# Reading a minibinder's interface with 4-hydroxy-2-oxoglutarate aldolase

The surface that this minibinder covered on 4-hydroxy-2-oxoglutarate aldolase was a mix of helices and loops, with a hydrophobic patch, a stretch rich in hydrogen-bonding groups and several charged side chains. Every structure and every shift in binding described here came from prediction, not measurement.

Target sequence: MDIKNEIIRKIRMNRISTTEVADCLGKTGVFKDSHAVNRGHFAVGNVKWIYALDESNWSIHEQIREVQAGDVVMIEAFNCGDRAIIGELVTKFAVLYREAVAIISNANMRDANDIIKQNYPMWCKGFSPVGCFNKYIEQPLDSVIEKEHRDKYEGSIAVCDDTGVVIIPKEQHTEEFLKKLENIENQEDIWFEYLDKYKWDTYDIVCLKKYLND

Starting binder, 92 residues: SDYDRFMRQVRELSQDPDPSRDRANAAKIAALFDEMLRVLNLSSRQRYRLKKLKSDMVNGLAGVTDPDMYRWQLRQYGAAVVAMLRAFKSKQ

A model of the two together, with the target as the first chain:
């Protein structure tokens, strides 16, 4: 099993939180403006990057066809203002029929009532009743912008929970990072043991780390 | 072990090939959480995480009317319970 899949498996099996993952990344990695619509979901997987452009979701419909089982579908919007980029139809297709484990986006969605009712695993900016058009856009996304975003996100790992979304960049798909993930869980277990069992204050636990001498 | 028994029971209930049983099986899994909390020797953090997963499943399934979405979500919650129990067992 390659190191990327080992990291995904470790996070999934141990349900390592976005906060813990971000700590392992040096307190970085947040995918901004993407917030849980439905609480209680935990998802981790390969990022499949797709985009909306110029107030149209044509490219989303075209690219969503490539989603594979286990993917976290990341949808970035370029020049779409506050318009909703997708709703329940695309979401259901991706999750149920392509077996994506989550949809994450920095853009608004439509169909809030149905997305909430059916408990879809979605993280997004918010909701808008005003959608994108479905029109073919002759000029594609600027090639420099597309390459920059695709190189950053395509094939990365997304972790999604109630706190938000954290991206593990491809350069961190390493044995060293896997060890950090293993260590952060042990640290959290130790900290809560001293808090809950021994009733130490957080200054003694986190700042002074007195348990190292105990 | 009790962990192995609970993992097996959750798999059987969440992966039942008969979709007409999904809602009854979800209720049975919810009841298994109560037995897990009673029987397993869990840390306070593990206990909190298990209680939260039960609440997430129960609340998340409550409004779902599409039977294919219900089945998909039941399988996801079942896999999450099994993964959590496996992780708890490995720390014994």
């Amino acid at each position: 099993m390659d190191i990327k899949n080992e990291i995904i498996r470790k996070i999934r099996m141990n349900r390592i939180s976005t906060t813990e993952v971000a700590d392992c990344l040096g307190k970085t990695g947040v995918f901004k403006d993407s917030h849980a619509v439905n609480r209680g979901h935990f998802a981790v997987g390969n990022v499949k990057w797709i985009y909306a452009l110029d107030e149209s979701n044509w490219s989303i419909h075209e690219q969503i066809r490539e989603v594979q089982a286990g993917d976290v579908v990341m949808i970035e919007a370029f020049n779409c203002g506050d318009r909703a980029i997708i709703g329940e139809l695309v979401t259901k297709f991706a999750v149920l029929y392509r077996e994506a484990v989550a949809i994450i986006s920095n853009a608004n969605m439509r169909d809030a009532n149905d997305i909430i009712k059916q408990n879809y695993p979605m993280w997004c900016k918010g909701f808008s009743p005003v959608g994108c058009f479905n029109k073919y856009i002759e000029q594609p996304l600027d090639s420099v912008i597309e390459k920059e975003h695709r190189d950053k996100y395509e094939g990365s790992i997304a972790v999604c929970d109630d706190t938000g979304v954290v991206i593990i960049p491809k350069e961190q798909h390493t044995e060293e990072f896997l060890k950090k993930l293993e260590n952060i869980e042990n640290q959290e277990d130790i900290w809560f043991e001293y808090l809950d069992k021994y009733k130490w204050d957080t200054y003694d636990i986190v700042c002074l780390k007195k348990y190292l001498n105990d | 072990s009790d962990y192995d028994r609970f993992m097996r029971q959750v798999r059987e209930l969440s992966q039942d090939p008969d979709p007409s049983r999904d809602r009854a099986n979800a209720a049975k899994i919810a009841a298994l959480f109560d037995e897990m909390l009673r029987v397993l020797n869990l840390s306070s953090r593990q206990r909190y995480r298990l209680k939260k997963l039960k609440s997430d499943m129960v609340n998340g399934l409550a409004g779902v009317t599409d039977p294919d979405m219900y089945r998909w979500q039941l399988r996801q919650y079942g896999a999450a319970v099994v993964a959590m129990l496996r992780a708890f067992k490995s720390k014994q």

The binder met the target through helices 3 and 4 and the loop between them. That loop and its neighbours lay along the target's Lys117 to Pro121, helix 4 covered the target's Val95 and Leu96, and the start of helix 3 faced an acidic region. Each design added one mutation to the running best and was compared with it.

## 1. M69H

Computed binding went down with M69H, in helix 4, so the starting design remained the running best. Methionine had rested against the target's Leu96 and Tyr120. Histidine kept Tyr120 and hydrogen-bonded to the backbone of the target's Gln118, but it left Leu96, and the binder's Asp66 lost its backbone hydrogen bond to Gln118. A flexible, greasy side chain probably suited this patch better than a polar ring.

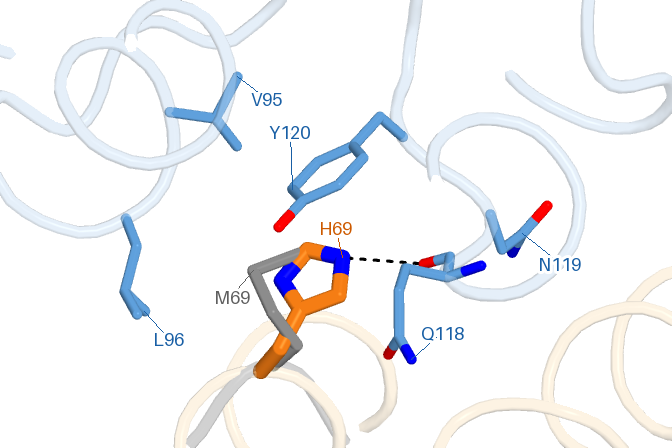
M69H, with the old side chain in gray, the new one in orange and target residues, including Leu96, Gln118 and Tyr120, in blue. These views use one predicted model apiece and draw its polar contacts as dashes; the text follows the consensus of the predictions, so the two can differ.

## 2. A83D

Further along helix 4, A83D improved predicted binding and was carried forward. Alanine had touched only the target's Met13. Aspartate preserved that contact and added a salt bridge to neighbouring Arg12. Elsewhere, the binder's Arg45 gained contacts, including a salt bridge to the target's Glu185. Giving Arg12 a partner of opposite charge was the most direct explanation, though Arg45 may have contributed.

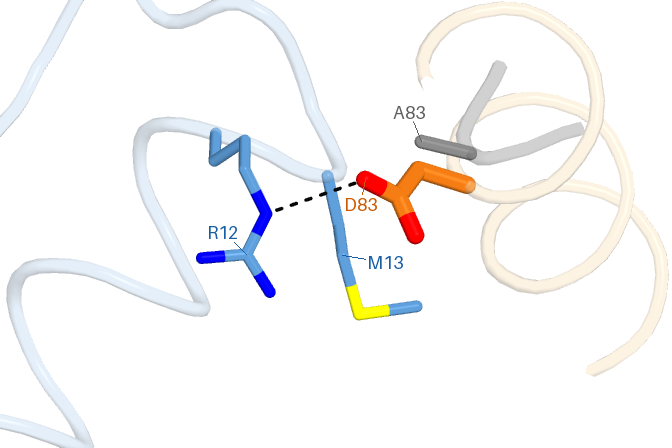
A83D beside the target's Arg12 and Met13.

## 3. S43G

Predicted binding was unchanged by S43G, in the loop before helix 3, and the mutation was not kept. Serine had made no lasting contact with the target. Glycine only grazed the target's Glu193, and a new hydrogen bond to that residue from the backbone of the binder's Ser44 brought no evident benefit.

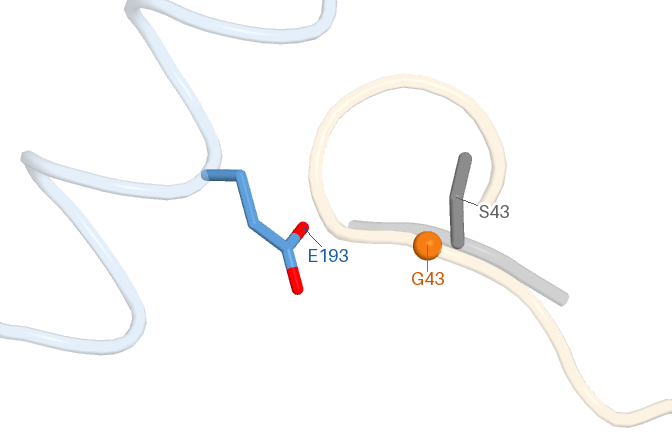
S43G with the target's Glu193.

## 4. Q73A

Trimming a helix 4 side chain with Q73A left computed binding about level, so glutamine stayed. It had hydrogen-bonded to both the backbone and side chain of the target's Asn119, whereas alanine had no persistent partner. New packing, from the binder's Met69 and Trp72 to the target's Gln118 and His41 respectively, may have offset the loss.

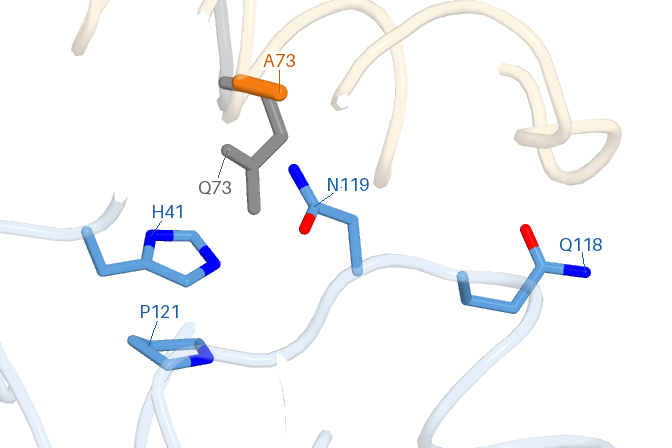
Q73A among the target's His41, Gln118, Asn119 and Pro121.

## 5. Q73N

With Q73N at the same position, computed binding went up, and this design became the running best. Asparagine carries glutamine's amide on a chain one carbon shorter. It still touched and hydrogen-bonded to the target's Asn119, but its backbone partner switched from Asn119 to Gln118. The binder's Met69 also gained contact with Gln118, while its Arg45 lost a hydrogen bond to the target's Glu185. Since alanine had matched glutamine, an amide here seemed to pay off only at the shorter reach.

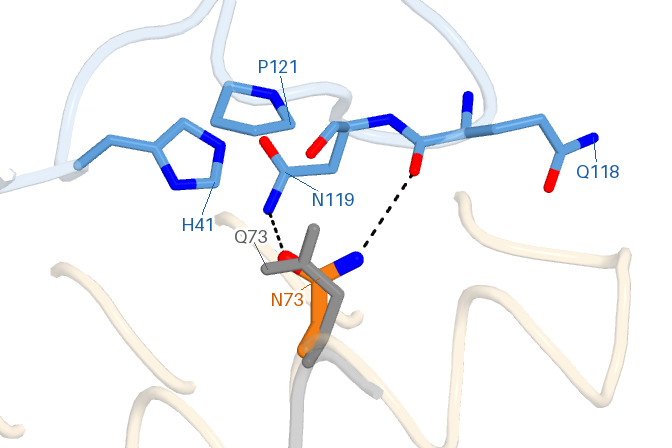
Q73N with the target's His41, Gln118, Asn119 and Pro121.

## 6. S43G

Tried on the binder now carrying A83D and Q73N, S43G again left predicted binding unchanged and was set aside. Neither serine nor glycine engaged the target from this loop. The binder's Arg45 recovered its hydrogen bond to the backbone of the target's Glu185, to no apparent effect.

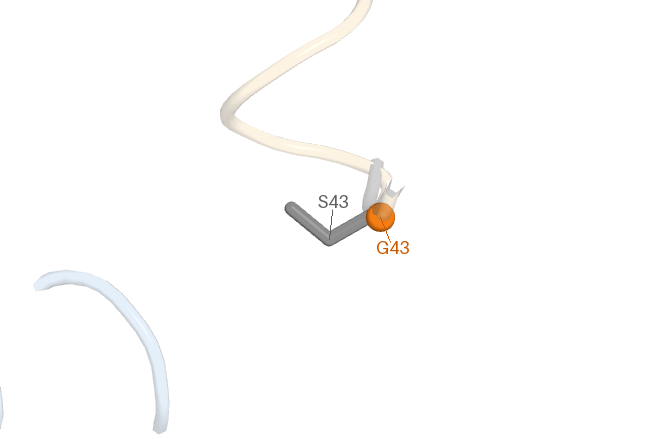
S43G, with no target residue near enough to draw.

## 7. T65D

In the loop between helices 3 and 4, T65D made no real difference to computed binding and was not retained. Like threonine, aspartate leaned on the target's Lys117 and hydrogen-bonded to Gln118. It also formed a salt bridge with Lys117, but the cost of pulling water away from both charges may have cancelled their attraction.

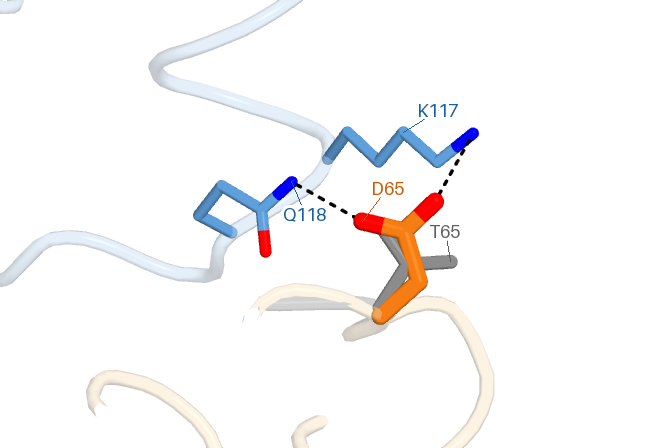
T65D next to the target's Lys117 and Gln118.

## 8. G60L

Computed binding went down sharply with G60L, in helix 3, and the mutation was dropped. Glycine's backbone had hydrogen-bonded to the target's Asn119. Leucine lost that bond and merely brushed the target's Arg39, Gly40 and Asn119. Hydrogen bonds from the binder's Asn73 to Gln118 and from its Tyr77 to Asn119 also disappeared. Glycine has no side chain, and probably allowed a close approach that leucine's bulk prevented.

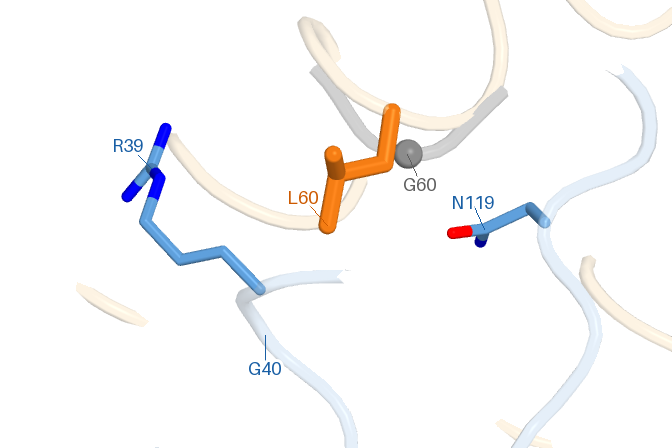
G60L facing the target's Arg39, Gly40 and Asn119.

## 9. V64Y

V64Y, in the loop after helix 3, greatly reduced predicted binding, so valine stayed. It had nestled against the target's Gln118, while tyrosine only skimmed Lys117. Next door, the binder's Thr65 now rested against Gln118 but lost its hydrogen bonds there and its contact with Lys117. The large ring likely displaced the loop, and a new salt bridge from the binder's Arg49 to the target's Glu20 did not compensate.

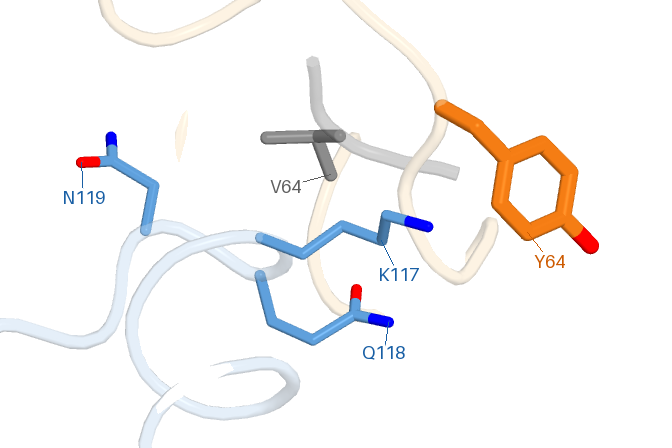
V64Y alongside the target's Lys117, Gln118 and Asn119.

## 10. S44G

At the start of helix 3, S44G left predicted binding unchanged and was not adopted. Serine's hydrogen bond to the target's Asp196 vanished, and glycine offered nothing in its place. That bond was probably worth little, as is common where water can substitute.

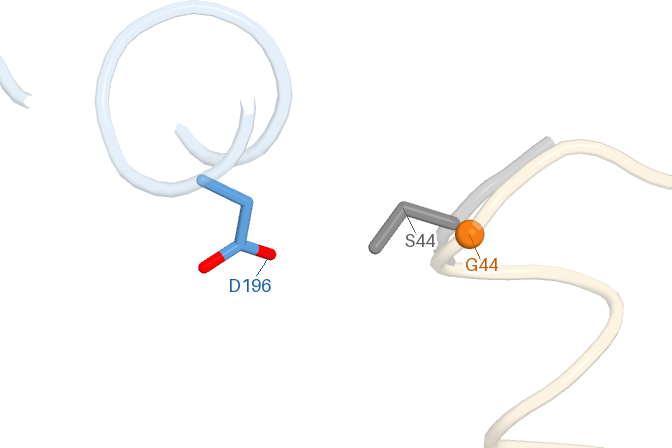
S44G near the target's Asp196.

## 11. Y3F

Computed binding held steady with Y3F, and the running best stood. Neither ring engaged the target from this position in helix 1, so removing the hydroxyl presumably had little bearing on the interface.

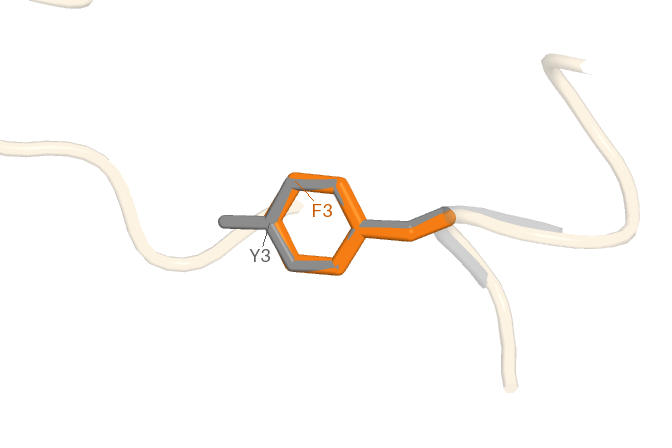
Y3F, with no target residue within drawing distance.

## 12. S44P

Predicted binding was also unchanged with S44P, which was not kept. Proline, like glycine, gave up the hydrogen bond to the target's Asp196. Its rigid ring is often tolerated in a helix's first turn, which may explain why it cost nothing noticeable.

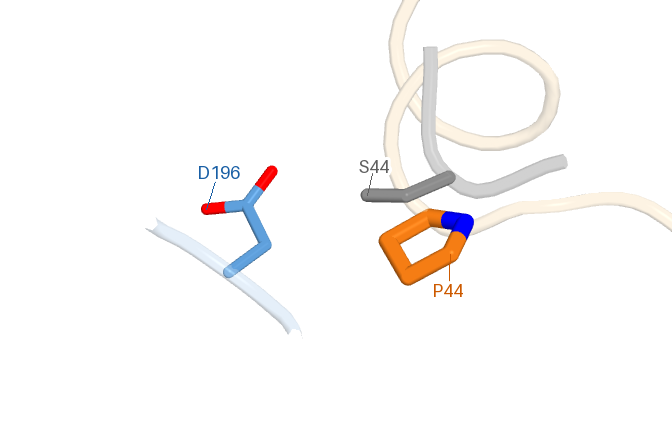
S44P and the target's Asp196.

## 13. Y77T

Y77T, in helix 4, left computed binding about where it was, and tyrosine stayed. Threonine did not reproduce its hydrogen bond to the target's Asn119, and the binder's Asn73 lost its bond to the backbone of the target's Gln118. New contact between the binder's Trp72 and the target's His41 possibly balanced these losses.

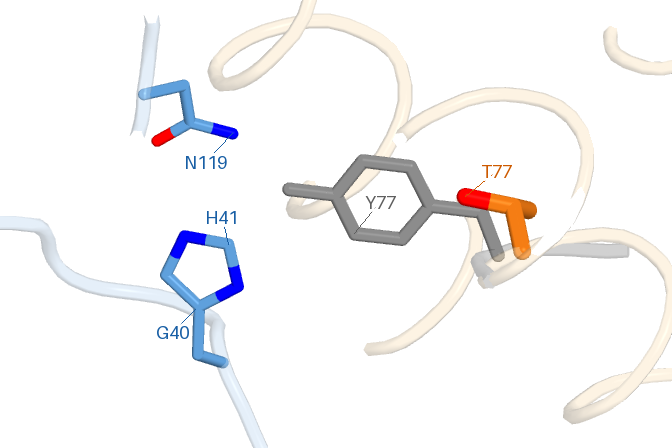
Y77T with the target's Gly40, His41 and Asn119.

## 14. T65S

Back in the loop, predicted binding was unchanged by T65S, so it was not carried forward. Serine kept the backbone and side-chain hydrogen bonds to the target's Gln118 but lost the packing against Lys117, which instead gained a backbone hydrogen bond with the binder's Gly63. Threonine, aspartate and serine all held Gln118, suggesting that this was the position's main job.

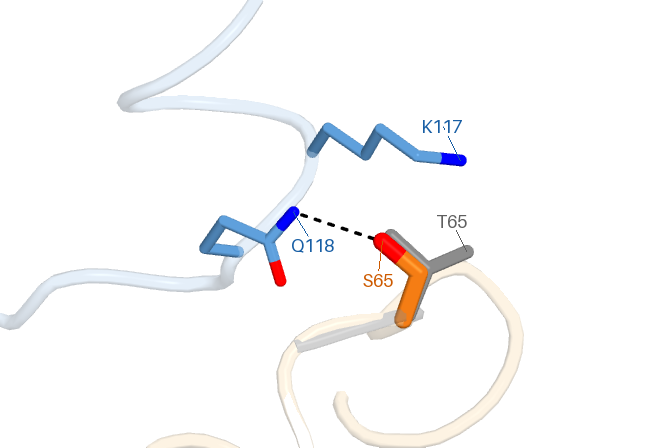
T65S beside the target's Lys117 and Gln118.

## 15. Y77N

Y77N produced no clear shift in computed binding and was set aside. As with threonine, the hydrogen bond to the target's Asn119 went, the binder's Asn73 released the target's Gln118 backbone, and the binder's Trp72 reached the target's His41. Together, the two replacements suggested that this tyrosine was dispensable.

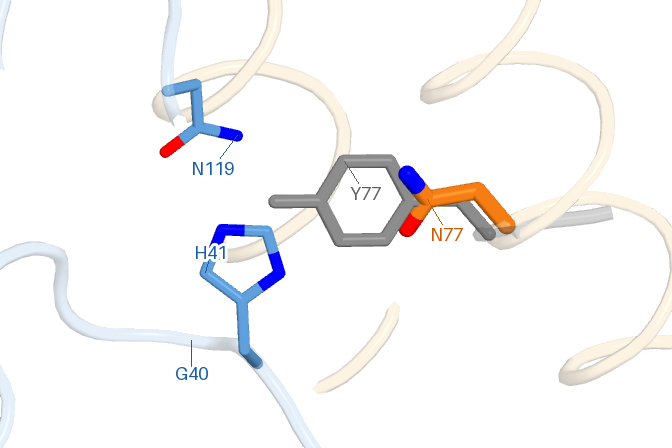
Y77N near the target's Gly40, His41 and Asn119.

## 16. R45H

Early in helix 3, R45H left predicted binding unchanged, and arginine was retained. Arginine had formed salt bridges with the target's Glu20 and Asp189 and lain against Glu188 and Phe192. Histidine, shorter and mostly neutral, kept only Phe192. The contacts did not explain why so much could be lost without penalty.

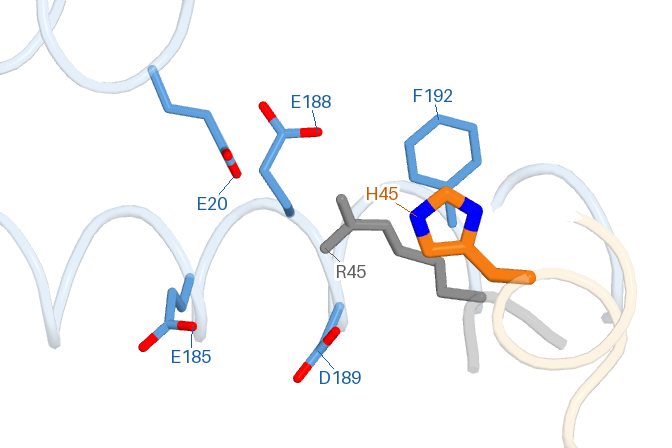
R45H among the target's Glu20, Glu185, Glu188, Asp189 and Phe192.

## What this target wants from a binder

The best design overall was design 5, combining A83D and Q73N, and its predicted binding was greatly improved over the start.

Final sequence: SDYDRFMRQVRELSQDPDPSRDRANAAKIAALFDEMLRVLNLSSRQRYRLKKLKSDMVNGLAGVTDPDMYRWNLRQYGAAVVDMLRAFKSKQ

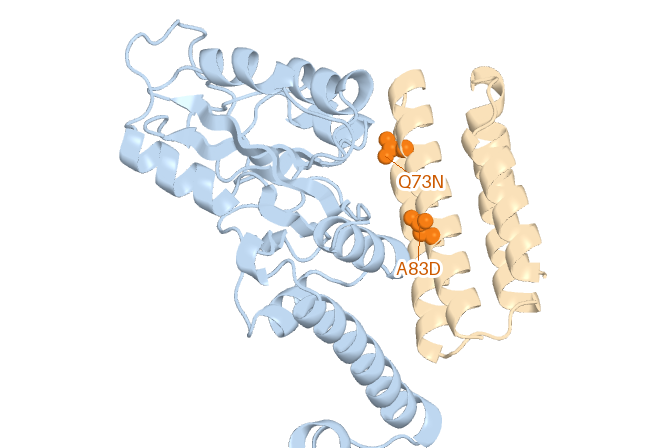
The final complex, with the target in pale blue, the binder in pale orange and the side chains changed by Q73N and A83D as orange spheres.

The predictions favored a close fit around the target's Gln118 and Asn119. On the binder, that meant glycine at 60, a compact valine at 64, a small hydrogen-bonding residue at 65 and asparagine at 73. They also favored methionine over histidine at 69, against the target's Leu96 and Tyr120, and an acidic side chain at 83, opposite the target's Arg12. The binder's Trp72 covered the hydrophobic patch too, but was never varied.

The main thing to avoid was bulk at binder positions 60 and 64, where computed binding fell furthest and neighbouring hydrogen bonds broke. Positions 3, 43, 44, 45 and 77 tolerated the replacements tried, even when hydrogen bonds or salt bridges were lost, so a contact in the model did not always mean a contribution to predicted binding.